The target was a pyridoxamine 5'-phosphate oxidase N-terminal domain-containing protein from Chloroflexota.

Target sequence: MAIEFTDEMRELITSALVDRLFCAVGTASKNGVPNISLKGSVAVYDNETLAYWERVKGSALANVVENPNIVIFYRNPDKRINWRFHGTATVHESGDIWEKVHVITPQGELDRDPELKGVAVLVKVDAITDLGSRVLQSR

Starting minibinder sequence: GIYFAYIKFKGIEFLLIMPSKKNVYARDLKKGTTFKIPVSDAKDDEEIEKKVEKELEEYLKKQ

Predicted structure:
């Protein structure tokens, strides 16, 4: 089976910052030490890939470099939506992918990175689950 | 899928994001403001373009 974001998934992720909803990003070290970060820049890159701008370069970045397993959690309480996008992270410091993620990153996040020192993180989604870990899509 | 377009409208650069046929999200690339343009009632791409143009005009009047 393939991952293909629904219209609703693409709409709600695209509108998240306007809705004042930040996605949570879960990562783990190679030894399994977990980290949770809020990322205001999570965006739809294509129909099976999410992206975010990583300017802080803390534990979330360190983790994905040594362990690419990642989850992006979107919660919308008004719509009773709890989606977890499980995937594999890649880090891009320049080039066409970096440029596209820079372009689609909200300006409020870019304003916090005026020297553009951030990197682009792509998340190729492998499974999408909802509340209670019910699988909506998987490969 | 999802579509992205850069446009210049009355001298202002916008990024248009169309995640579905329901809405276009317009971002003013100078000010960073993003707003939603409902387009679900448009019958074709030409009507979508006209709705977007109308909303960009209204946005610029408020600037």

All structures and binding outcomes described here were computed rather than measured.

## Trial 1: I17R

The first mutation was I to R at position 17, in the binder's second strand, where isoleucine lay against target T14. The variant was predicted to be a far worse binder than the starting design. It could not be placed reliably on the target, perhaps because a long, charged side chain fitted poorly where a compact, nonpolar one had met the threonine.

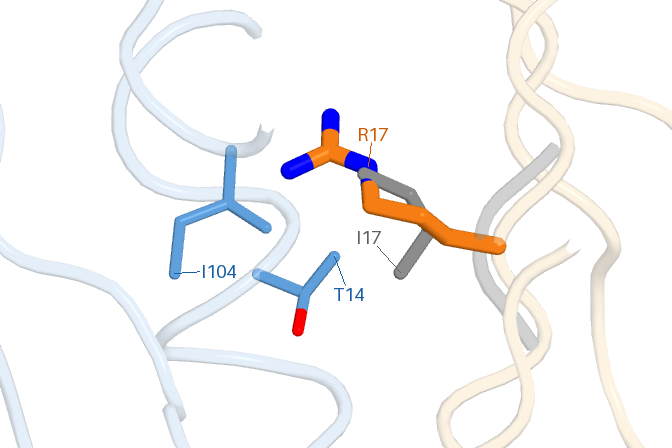
I to R at position 17 beside target T14 and I104, with the old side chain gray, the new one orange and target residues blue. Only one of the repeated predictions is pictured each time, with dashes for its possible hydrogen bonds; the description keeps to bonds found in a majority of the models.

## Trial 2: Y6V

Y to V at position 6 replaced a first-strand tyrosine that touched target V103. Binding was predicted to be much tighter, and the variant became the best design so far. The valine only grazed V103, so its contacts did not explain the gain; removing the bulky ring may have let the surfaces settle together.

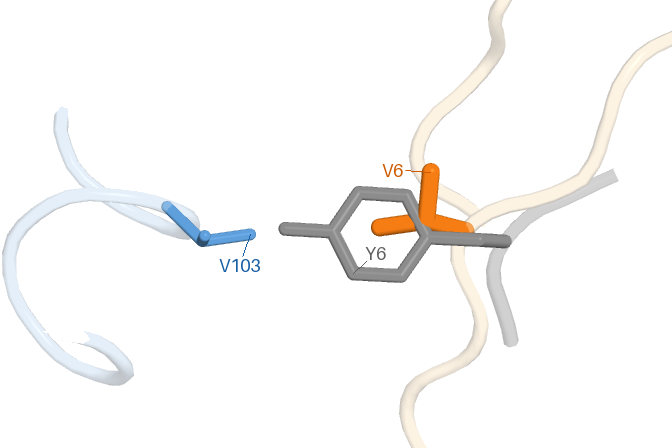
Y to V at position 6, with target V103.

## Trial 3: P19N

P to N at position 19 altered a loop proline that rested on target R10, E11 and T14 and hydrogen-bonded to R10 through its backbone. Modelled engagement was severely impaired relative to the best design so far. No dependable binding arrangement emerged, suggesting that the rigid ring had both supplied packing and shaped the loop.

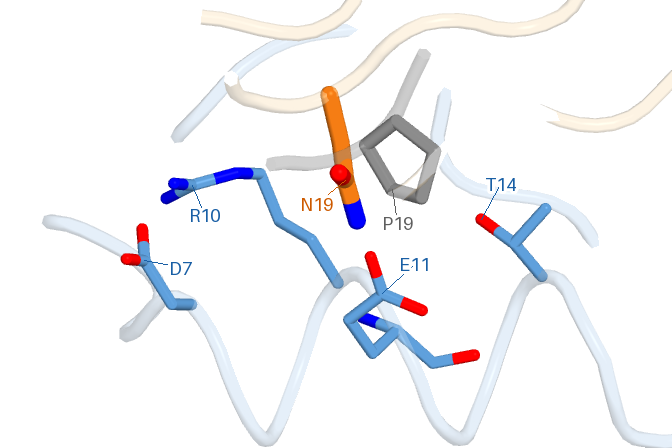
P to N at position 19, overlaid on the earlier design's pose, with target D7, R10, E11 and T14.

## Trial 4: N23M

N to M at position 23 removed a third-strand amide that touched and hydrogen-bonded to target E11. In predicted binding, the variant was far inferior to the best design so far. Methionine found no lasting contact, binder Y25 lost its own bond to E11, and binder L15 and I17 parted from target I104 and T14, respectively. The glutamate probably needed a hydrogen-bond donor here.

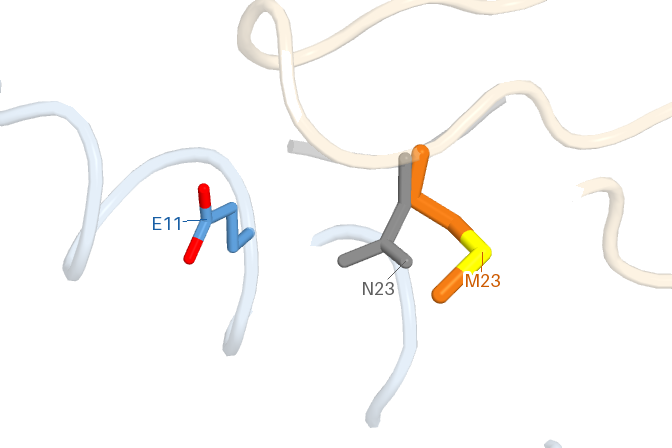
N to M at position 23, with target E11.

## Trial 5: I2L

I to L at position 2 changed a loop residue lying against target R10, V44 and D46. The mutation impaired predicted binding. Leucine kept V44 and D46 but lost R10, and the backbone bond from binder G1 to R10 disappeared. The different branching may have displaced the chain's tip without providing a replacement contact.

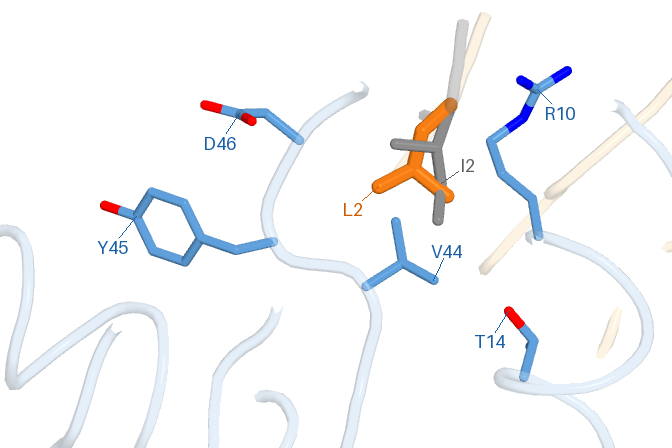
I to L at position 2, with target R10, T14, V44, Y45 and D46.

## Trial 6: I17Q

I to Q at position 17 replaced the isoleucine on target T14 with a neutral, polar residue. Computed affinity turned out lower than for the best design so far. Glutamine still touched T14, and binder R27 gained contacts with target V103 and P106, but binder G1 and I2 released target R10, and I2 also left target V44. As with arginine, a longer, more polar side chain seemed less suited to this site.

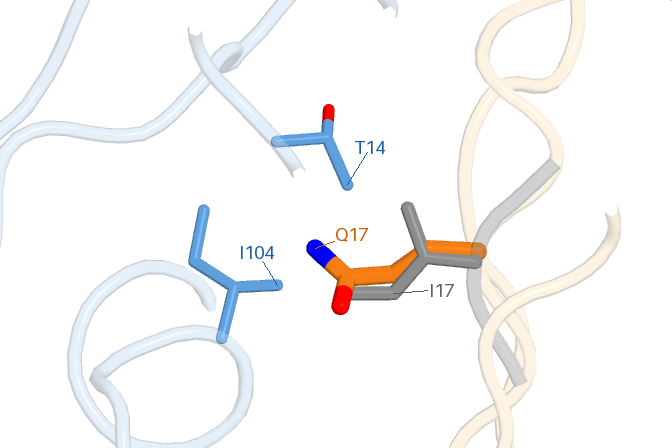
I to Q at position 17, with target T14 and I104.

## Trial 7: R27H

R to H at position 27 exchanged a third-strand arginine that hydrogen-bonded to the backbone of target I104 and T105. The variant was predicted to bind far worse than the best design so far. Its position on the target became uncertain. Histidine, shorter and mostly uncharged, probably could not serve the backbone carbonyls exposed at the end of the target's helix.

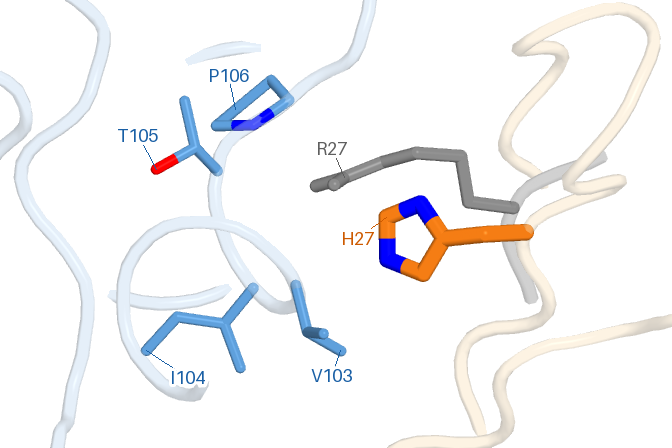
R to H at position 27, with target V103, I104, T105 and P106.

## Trial 8: S20V

S to V at position 20 replaced a loop serine that touched target D7 and E11 and hydrogen-bonded to the latter. Binding was modelled as much weaker. Valine touched both residues but could not form the bond. Binder Y25 gained packing on E11, while the binder's tip lost target R10 and D46. This acidic patch apparently preferred a small hydroxyl to a branched hydrocarbon.

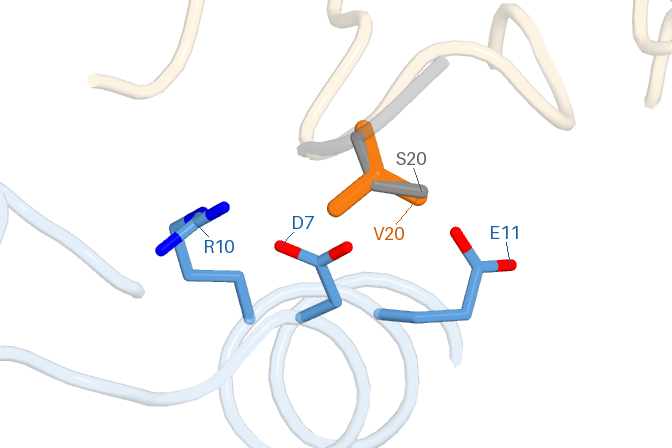
S to V at position 20, with target D7, R10 and E11.

## Trial 9: R27M

R to M at position 27 put a flexible, nonpolar chain where arginine had bonded to the backbone of target I104 and T105. Predicted engagement was greatly impaired, and no trustworthy placement was found. Methionine's side chain has neither a charge nor a hydrogen-bond donor, so length alone appeared insufficient.

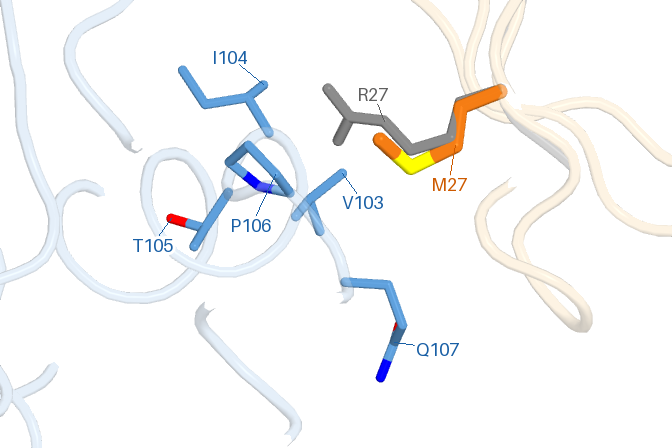
R to M at position 27, overlaid on the earlier design's pose, with target V103 through Q107.

## Trial 10: I2K

I to K at position 2 introduced a charge where isoleucine had touched target R10, V44 and D46. The variant was superior in predicted binding and became the best design so far, carrying K2 forward alongside V6. Lysine made no persistent contact itself, but binder Y3 now settled on target R10, D46 and N47. This exchange of neighbours plausibly outweighed the loss of binder G1's bond to target R10 and binder Y25's contact with target S15.

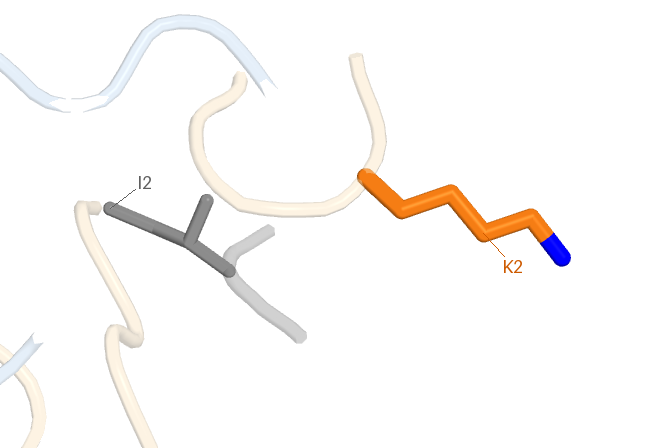
I to K at position 2, with the old binder overlaid on the new pose and no target residue near enough to draw.

## Trial 11: L15V

L to V at position 15 shortened a second-strand side chain that spanned target V103 and I104. The mutation sharply impaired predicted binding relative to the best design so far. Valine reached only V103, while binder Y3 abandoned target R10, D46 and N47 for V44 and a hydrogen bond to T14. Leucine's extra reach was probably needed to cover the hydrophobic patch.

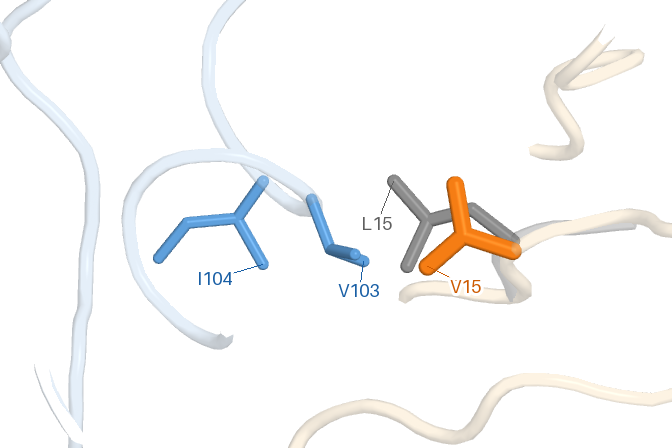
L to V at position 15, with target V103 and I104.

## Trial 12: R27N

R to N at position 27 substituted a short amide for the arginine, which by now bonded to the backbone of target V103, I104 and T105. Computed affinity turned out far lower. Asparagine touched target Q107 instead, and the binder shifted: its F4 and Y25 gained target V103 and S15, respectively, but its Y3 lost target R10, D46 and N47. A short, neutral donor seemingly could not hold the helix end.

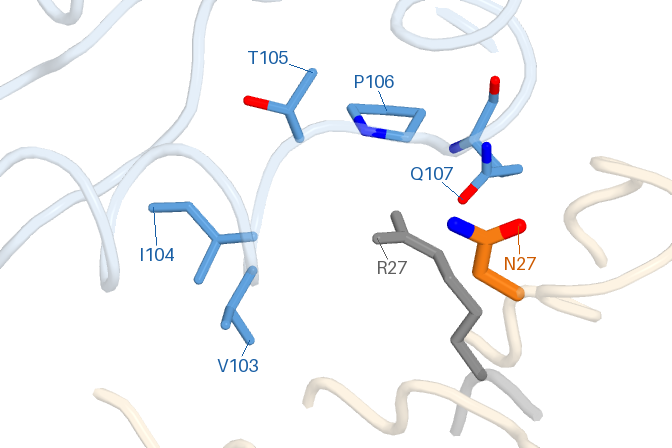
R to N at position 27, with target V103 through Q107.

## Trial 13: Y3W

Y to W at position 3 enlarged the loop aromatic resting on target R10, D46 and N47. The variant was predicted to be a much worse binder than the best design so far. Tryptophan traded R10 for target V44, binder F4 lost target Y45, and binder V6 and L15 lost target V103. The larger ring may have levered the nearby strands away.

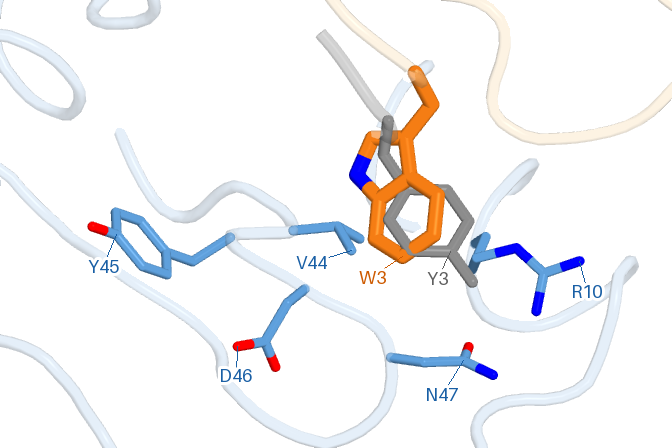
Y to W at position 3, with target R10, V44, Y45, D46 and N47.

## Trial 14: R27K

R to K at position 27 changed the charged group that bonded to the backbone of target V103, I104 and T105. Predicted binding was about the same, and the best design so far kept its arginine. Lysine preserved the bonds to V103 and T105. Set beside histidine, methionine and asparagine, it suggested that the site required a long, positively charged donor, well matched to the partial negative charge at a helix's C-terminal end.

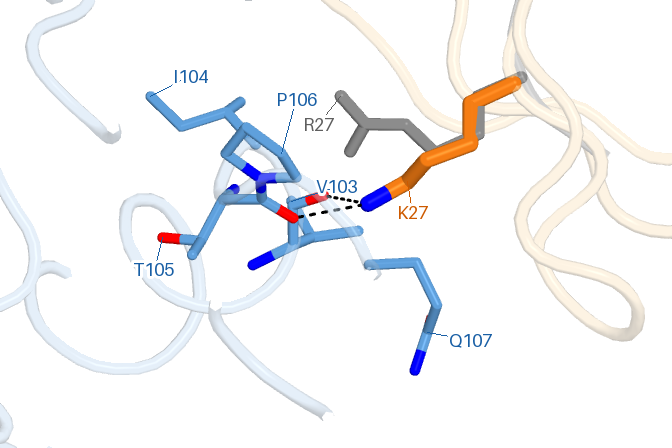
R to K at position 27, with target V103 through Q107.

## Trial 15: F4E

F to E at position 4 replaced a first-strand ring nestled against target Y45, K100 and I104. Modelled engagement was strongly impaired. Glutamate formed a salt bridge with K100 and still touched I104, but lost Y45, while binder V6, L15 and Y25 lost target V103, I104 and V18, respectively. The ion pair probably could not repay the lost nonpolar packing.

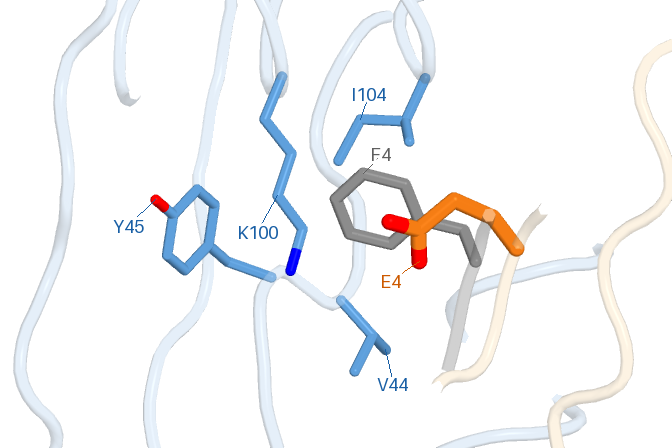
F to E at position 4, with target V44, Y45, K100 and I104.

## Trial 16: L29A

L to A at position 29 trimmed a loop leucine that leaned on target V103. In predicted binding, the variant fell far below the best design so far. Alanine merely brushed target Q107, and binder F4, V6 and Y25 lost target Y45, V103 and V18, respectively. The leucine's bulk may have steadied the wider interface.

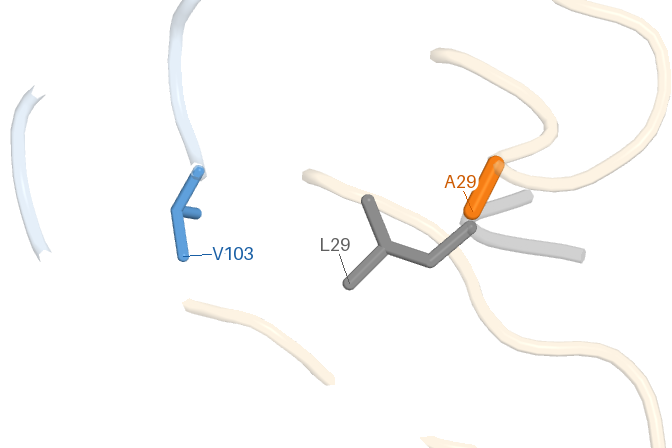
L to A at position 29, with target V103.

## Trial 17: F4L

F to L at position 4 put an aliphatic side chain where the ring had met target Y45, K100 and I104. The mutation greatly impaired predicted binding. Leucine retained only I104, binder Y3 lost target D46 and N47, and binder V6 lost target V103. Together with the glutamate result, this suggested that the site called for the ring's breadth as well as its hydrophobicity.

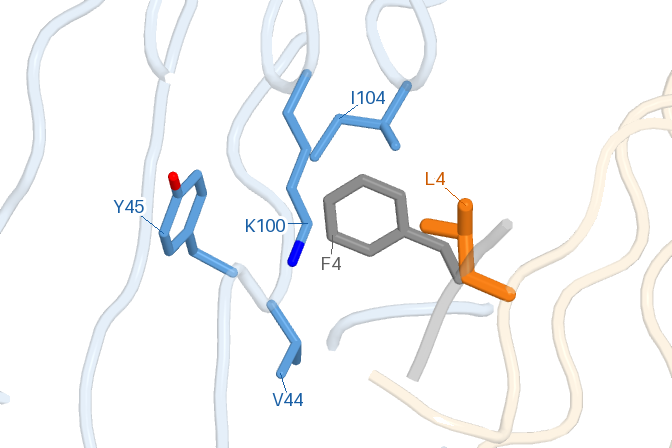
F to L at position 4, with target V44, Y45, K100 and I104.

## The final design

The best design overall combined Y to V at position 6 with I to K at position 2. It had a confidently modelled interface and was predicted to bind far better than the starting design.

Final sequence: GKYFAVIKFKGIEFLLIMPSKKNVYARDLKKGTTFKIPVSDAKDDEEIEKKVEKELEEYLKKQ

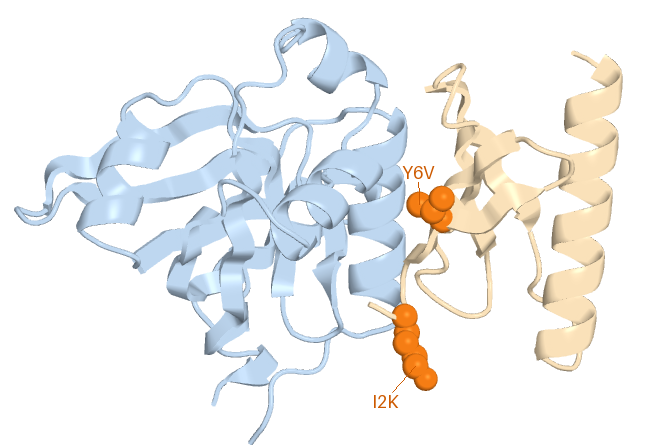
The whole final complex, with the target pale blue, the binder pale orange and side chains that differ from the start as orange spheres.

Around target Y45, V103 and I104, the predictions favored nonpolar binder side chains of the right size: phenylalanine at position 4 and leucines at 15 and 29. Shrinking any of these was costly, whereas position 6 did much better with valine than tyrosine. The adjoining target backbone favored a long, positively charged donor, arginine or lysine, at binder position 27.

Along the target helix bearing R10, E11 and T14, the favored binder had isoleucine at 17, proline at 19, and serine at 20 and asparagine at 23 as hydrogen-bond donors to E11. Binder Y25 also bonded to E11, although it was never varied. At the binder's tip, lysine was favored at 2, apparently letting tyrosine at 3 make the contacts.

The predictions argued against nonpolar replacements for the donors to target E11, longer polar residues at binder position 17, loss of the proline, tryptophan at 3, short or uncharged residues at 27, and trading the ring at 4 for a salt bridge.